A minibinder against a Leptospira transposase DDE domain protein

The target was a transposase DDE domain protein from Leptospira, or possibly one domain of it: MVRKRNRKFQLSLSEIATIVVYFHLSHYREFKNYYLIEIKKNLKSEFPKAVSYNRFVELMPNALSVIAITLPTN

The starting design was an 85-residue minibinder: MSEKEKIILLRYFISAFIDIAASGDDEASEKAAKNLVKIAKNENVAEELKENPDFSSKLKKLPSKFYKKLLEYLEKNGLKISESQ

The two are predicted to dock like this:
């Protein structure tokens, strides 16, 4: 059995992006309720070390900046 | 990831950011509004905010304290999302 701690210990860019995309597929009206109920509670087995809502909102601009930097600009 | 896929993902992030910023006056809403202004300095993000009417419409629904802050910072990037009406 292979133990992979990098996903379980902290959120990767891929996990942050998945959480953001999944919000738009959900029926939740507010991201806060979505994160607290769906991510932190219902999907705890998929994201066992998901950070607090406030911390996730702090991480979002870092992930977005990485995405934006890899796009063409003038 | 292709450039098209990156642009689509960028749009999902911007949309979620606006939704968080518009959700209310908690700490996360204020962080999202402040960070939306920072990320609008990127040309790709600024272009999406300017050219996508769905984002312009959503931005007008922000609480007025966040909307005013956002407009100030977006104008520094040469963006006017509010019409000159």
């Amino acid at each position: 059995m292979v133990r992979k701690r990098n996903r379980k210990f902290q959120l990767s860019l891929s996990e942050i992006a998945t959480i953001v995309v999944y919000f738009h597929l959900s029926h939740y009206r507010e991201f806060k309720n979505y994160y607290l109920i769906e991510i932190k509670k219902n999907l705890k087995s998929e994201f066992p070390k998901a950070v607090s809502y406030n911390r996730f909102v702090e991480l979002m601009p870092n992930a977005l900046s990485v995405i934006a930097i890899t796009l063409p600009t003038n | 990831m292709s450039e098209k896929e990156k642009i689509i993902l960028l749009r999902y992030f911007i949309s979620a950011f606006i939704d968080i910023a518009a959700s209310g006056d908690d700490e996360a809403s204020e962080k999202a509004a402040k960070n939306l202004v920072k990320i609008a300095k990127n040309e790709n993000v600024a272009e999406e905010l300017k050219e996508n009417p769905d984002f312009s419409s959503k931005l007008k629904k922000l609480p007025s304290k966040f909307y005013k802050k956002l407009l100030e910072y977006l104008e520094k990037n040469g963006l006017k999302i509010s019409e000159s009406q």

Every structure here was computed, and every verdict on binding came from scoring a predicted interface, with nothing measured.

The binder's first helix lay along a largely hydrophobic, helical surface. Its L9, L10, F13, F17 and I20 met a strip including target A17, V20, F31, M60, L64 and I67. The second helix covered target Y53, V57, E58 and P61, and binder D26, in the connecting loop, formed a salt bridge with target K32. Below, residues are the binder's unless identified as the target's.

1. F17M replaced a first-helix ring that rested on target M60 and P61. Predicted affinity increased, and the change was kept. Methionine packed against target M60 alone, so its flexible chain may have fitted this spot more comfortably than a rigid ring.

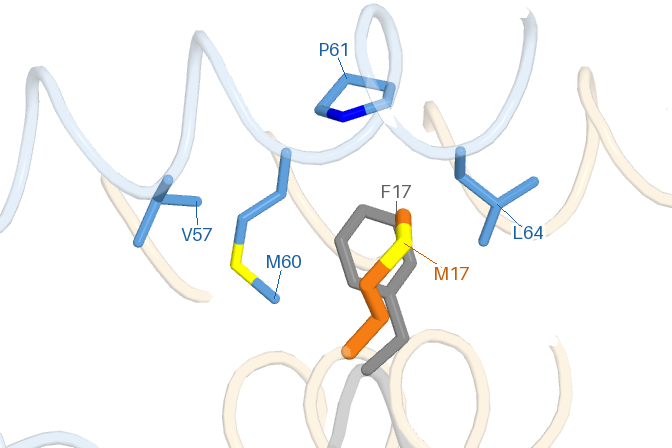
F17M beside target M60 and P61, with the old side chain gray, the new one orange and target residues blue. Each close-up shows one of several predicted models, with close polar atoms joined by dashes; some don't hold up in repeat predictions, and the text doesn't count them.

2. I14F, A28R, K31R and I39L came together. I14 had grazed target L64 and I39 had packed against it, while A28 met target Y53 and V57 and K31 paired with target E58. The variant was far inferior by the score and could not be placed reliably. Crowding from arginine at the small alanine's site was one possible cause.

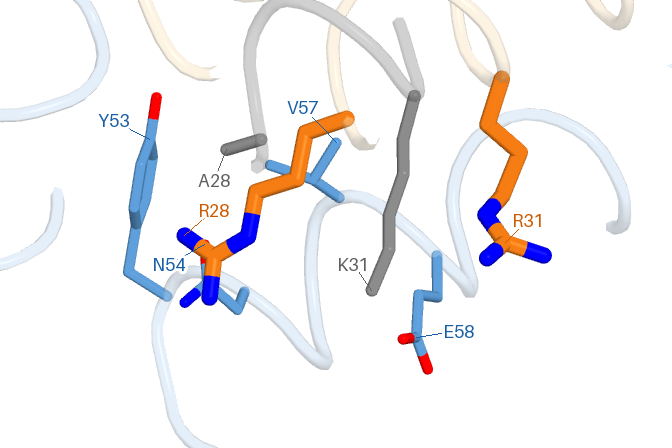
K31R and A28R, overlaid on the earlier pose, near target Y53, V57 and E58.

3. L10A, F13K, D19M and E27D mainly altered the first helix. L10 had touched target L64, I67 and A68, and F13 had sat among target I16, A17, V20, A63, L64 and I67. D19 had hydrogen-bonded to the target F31 backbone, and E27 had brushed target N54. The modelled interface deteriorated sharply, leaving the binder's position uncertain. A charge in the nonpolar pocket around F13 probably contributed.

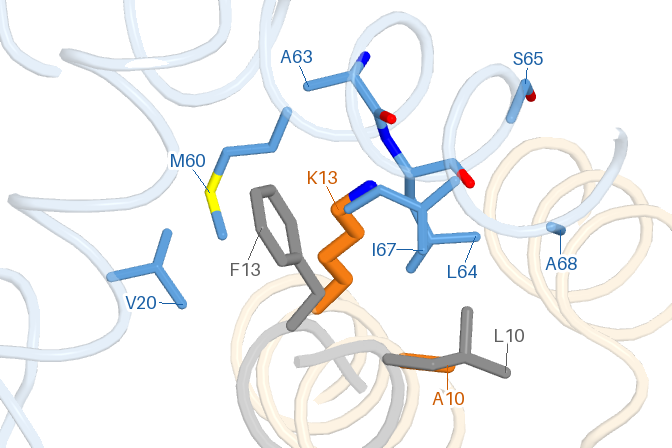
F13K and L10A, overlaid on the earlier pose, near target V20, L64 and I67.

4. K31I, I39V and E43P changed, respectively, the salt bridge partner of target E58, a contact with target L64 and a hydrogen-bond partner of the target N74 backbone. The modelled interface improved, making this the best design so far. I31 lay against target V57 and E58, V39 reached target P61 and L64, and P43 had no consistent contact. Nonpolar packing by the second helix apparently outweighed the lost polar bonds, though no change was isolated.

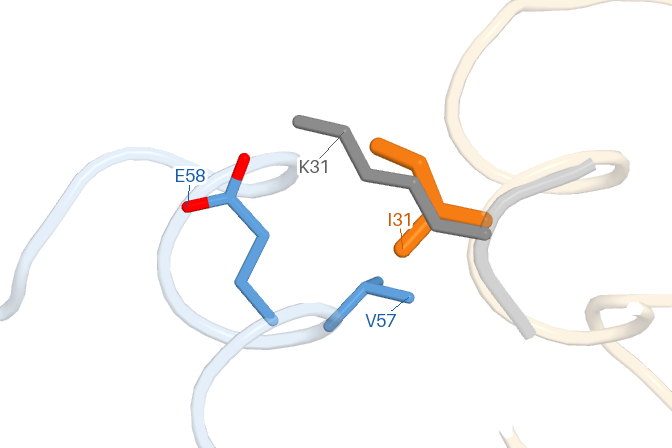
K31I beside target V57 and E58.

5. Y12S, M17L and D19N affected the tyrosine lying on target V21 and H24, the methionine on target M60 and the aspartate bonded to target F31. Together they were expected to hurt. L17 retained its contact and N19 added a bond to the target R29 backbone, but S12 kept only its backbone bond to target H24. Lost packing at position 12 may explain the decline.

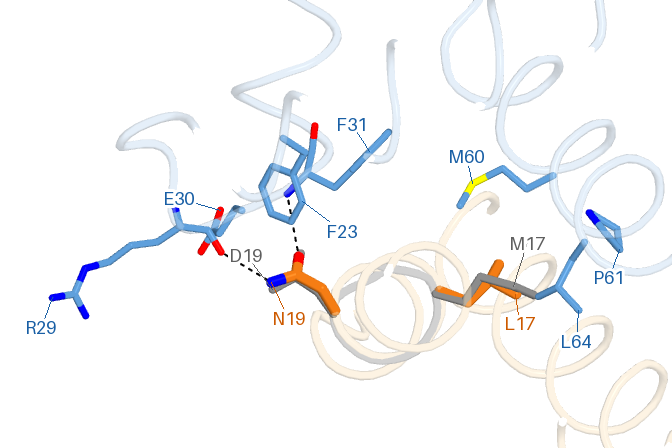
D19N and M17L with target F23, R29, F31 and M60.

6. Y12E, F13M and M17F replaced the contact with target V21 and H24, the pocket ring and the methionine on target M60. Predicted affinity decreased greatly. Although F17 regained target P61, E12 lost target V21 and M13 reached only target V20 and L64. Thinner hydrophobic coverage was the likely cost.

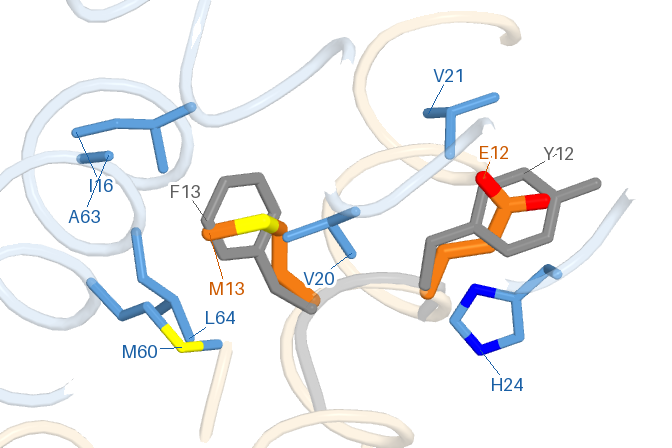
F13M and Y12E with target V20, V21, H24 and L64.

7. E3K, K6I, F13S and N44D altered the pocket ring and residues touching target T70, L71 and P72. By the score, this variant was much inferior. S13 touched only target L64, and hydrogen bonds to target H24, F31, T70 and P72 disappeared. Serine was presumably too small and polar for the pocket, though the other changes may have shared responsibility.

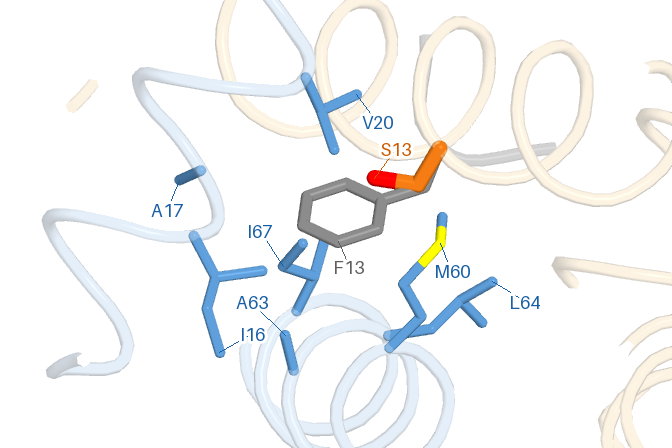
F13S among target I16, V20, L64 and I67.

8. F13E in the pocket was combined with I20F and N35V. I20 had met target F31, V57 and M60, and N35 had met target P61. The set was expected to hurt badly, and no dependable pose emerged. Burying a carboxylate or forcing in a ring at position 20 could each have been costly.

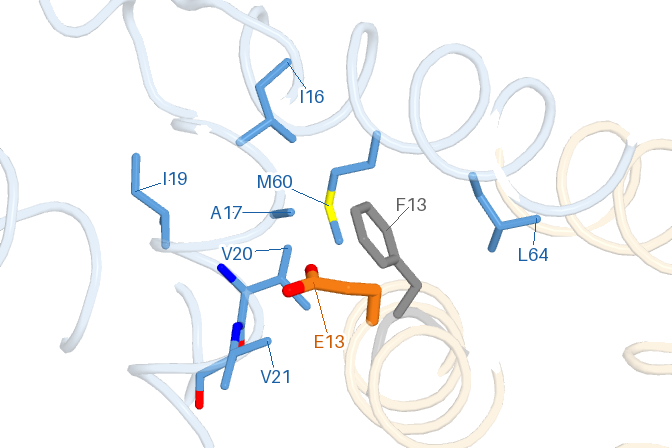
F13E, overlaid on the earlier pose, near target I16, V20 and L64.

9. I7V, L10V, F13V and N44V put valine at two contacts with target L71 (7 and 44) and two with target L64 and I67 (10 and 13). The modelled interface deteriorated. Target L71 stayed covered, but V10 lost target A68 and V13 reached only target V20 and L64, suggesting that the shorter side chains left gaps.

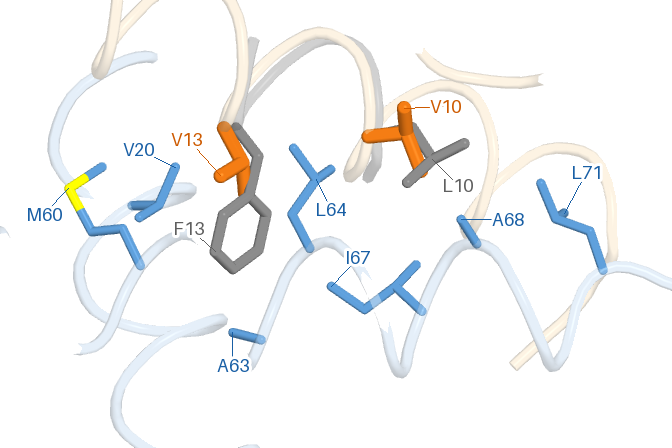
F13V and L10V with target V20, L64, I67 and A68.

10. E3M, L9N, I20V and V39I followed. E3 had touched target P72, L9 target A17 and I67, I20 the patch around target F31, and V39 target P61 and L64. Predicted affinity decreased. I39 kept the same partners, but N9 shifted to target V21, V20 of the binder lost target M60, and I7 and L10 shed contacts. The first helix seemed to sit less snugly.

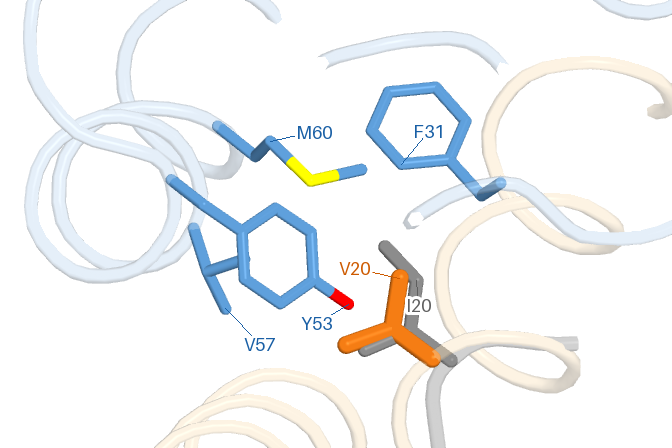
I20V with target F31, V57 and M60.

11. L9F, L10A, F13L and N42D changed three residues bordering target I67 and a loop residue that skimmed target A68 and I69. The result was inferior by the score. F9 met target A17 and V21, A10 scarcely reached the surface, and L13 lost target I16, A17 and I67. Extra bulk at position 9 apparently could not offset smaller neighbours.

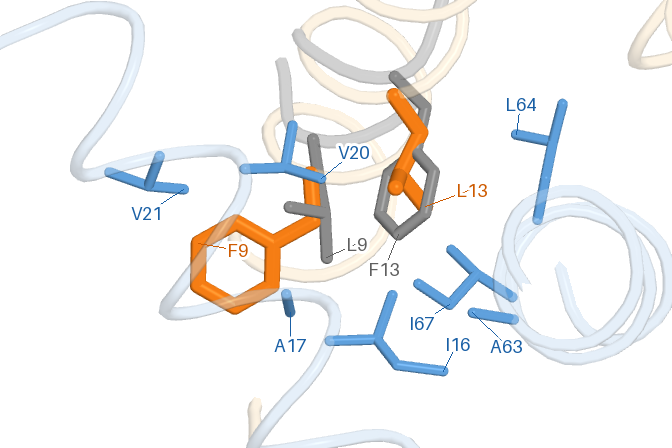
F13L and L9F with target A17, V20, V21 and I67.

12. F13L alone replaced the ring spanning target I16, A17, V20, M60, A63, L64 and I67. Predicted affinity decreased. Leucine retained only target V20 and L64, implying that the pocket needed the ring's size and shape as well as its hydrophobicity.

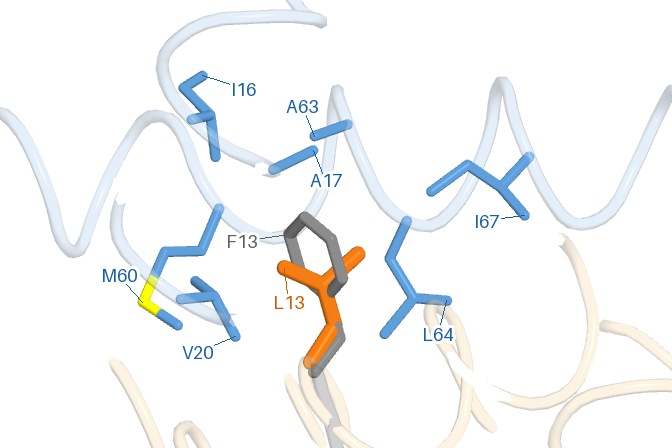
F13L among target I16, A17, V20, L64 and I67.

13. Y12L, N42L, E47K and Y73E changed the tyrosine on target V21 and H24, the loop residue near target A68, and two residues without lasting contacts. The variant proved superior by the score and became the best design so far. L12 preserved the tyrosine's contacts and L42 settled against target S65, while K47 grazed target N74 and E73 made no steady contact. Closer loop packing may have helped, but the contacts did not single out a cause.

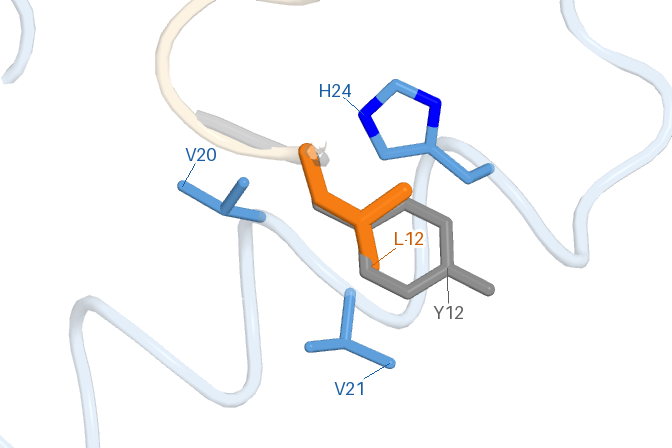
Y12L beside target V20, V21 and H24.

14. L12I, F13W, D26Y and L42F altered the contact with target V21 and H24, the pocket ring, the salt bridge to target K32 and the contact with target S65. The modelled interface deteriorated severely. W13 lay against target M60, P61 and L64, perhaps too large for the original pocket. Y26 and F42 found no stable partners, although D25 took over the salt bridge.

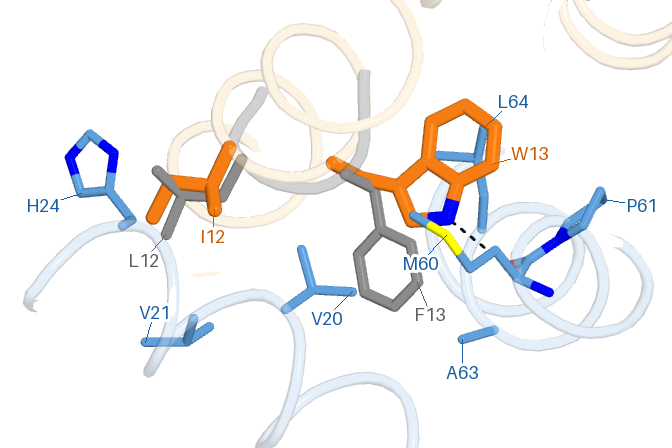
F13W and L12I with target V20, H24, M60 and P61.

15. I7V shortened a side chain resting on target L71. Predicted affinity was essentially unchanged, and I7 stayed. Valine made the same contact, so the extra carbon seemed dispensable.

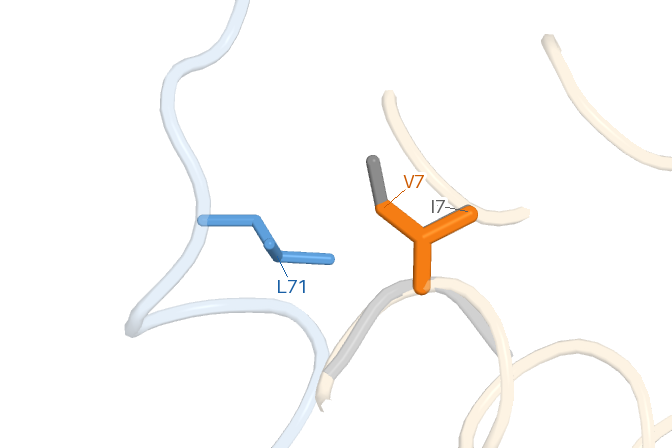
I7V beside target L71.

16. L12Q, F13M, A16V and L42D changed the leucine on target V21 and H24, the pocket ring, an alanine against target F31 and the leucine on target S65. The combination was expected to hurt. V16 added target F23 and M60, but Q12 lost target V21, M13 lost target I16, A17 and I67, and D42 only brushed target A68. These losses probably outweighed any gain.

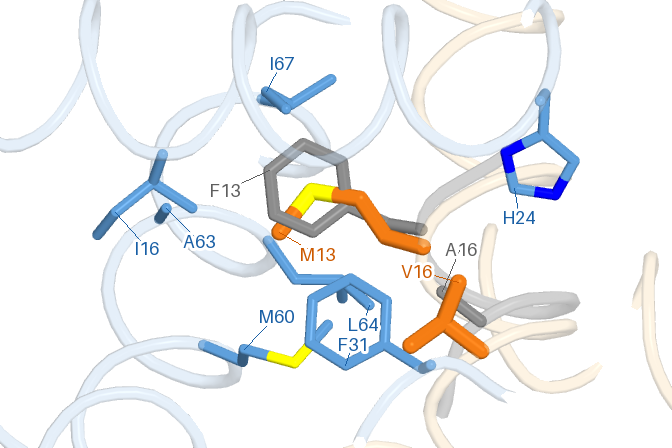
F13M and A16V with target F31, M60, A63 and L64.

17. A16E alone put a charge where alanine had touched target F31. The modelled interface deteriorated. Glutamate reached target F23 and hydrogen-bonded to target H24, but L12 and D19 lost their bonds to target H24 and F31, and M17 left target M60. The longer side chain seemingly gained contacts at its neighbours' expense.

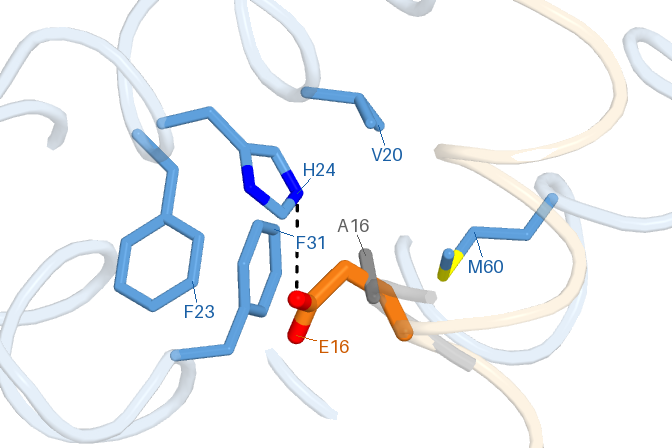
A16E with target F23, H24 and F31.

18. L12E, F13M, I31K and L42M replaced the pocket ring and the residues lying on target V21 and H24 (12), V57 and E58 (31), and S65 (42). Predicted affinity decreased steeply. K31 restored the salt bridge to target E58 and M42 added target A68, but these positions lost packing on target A17, V21, V57, A63 and I67. Reduced nonpolar contact was again the likely explanation.

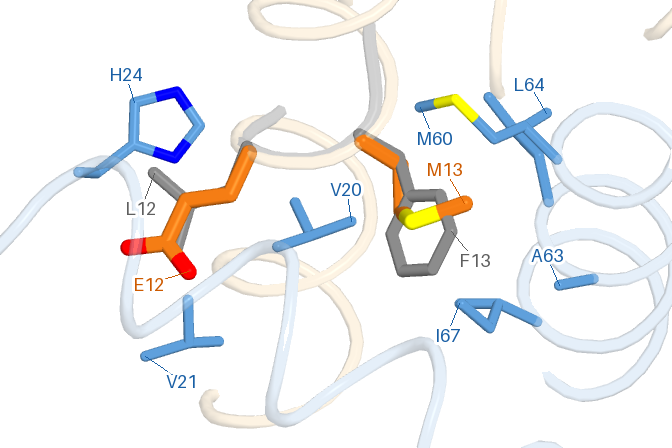
F13M and L12E with target V20, V21, H24 and L64.

The best design overall was variant 13, far superior to the start by the score and with a confidently predicted interface. It carried Y12L, F17M, K31I, I39V, N42L, E43P, E47K and Y73E: MSEKEKIILLRLFISAMIDIAASGDDEASEIAAKNLVKVAKLPNVAKELKENPDFSSKLKKLPSKFYKKLLEELEKNGLKISESQ

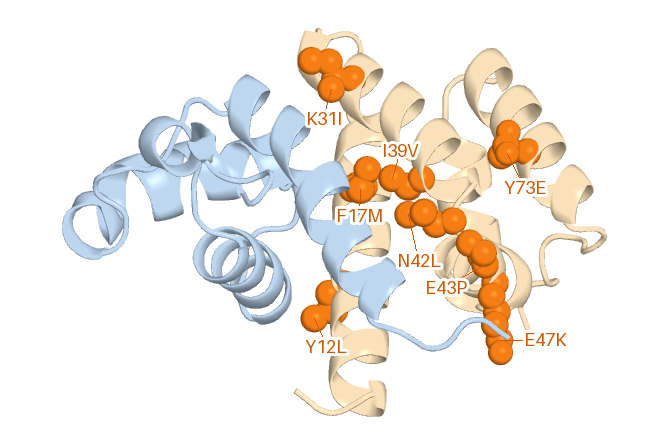
The final complex, with the target pale blue, the binder pale orange and side chains differing from the start as orange spheres.

For this target, the predictions favored a hydrophobic first helix anchored by phenylalanine at 13, between target V20 and L64. Around it they favored leucines at 9, 10 and 12, alanine at 16, methionine at 17 and isoleucine at 20, while position 7 accepted isoleucine or valine. Aliphatic residues at 31, 39 and 42 extended the surface, and aspartates at 19 and 26 engaged the target F31 backbone and target K32. Only positions 7, 13, 16 and 17 were tested singly, so the other preferences were less certain. The predictions argued against replacing F13, placing glutamate at 16, or giving the nonpolar contacts at 9, 10, 12 and 20 small or strongly polar side chains.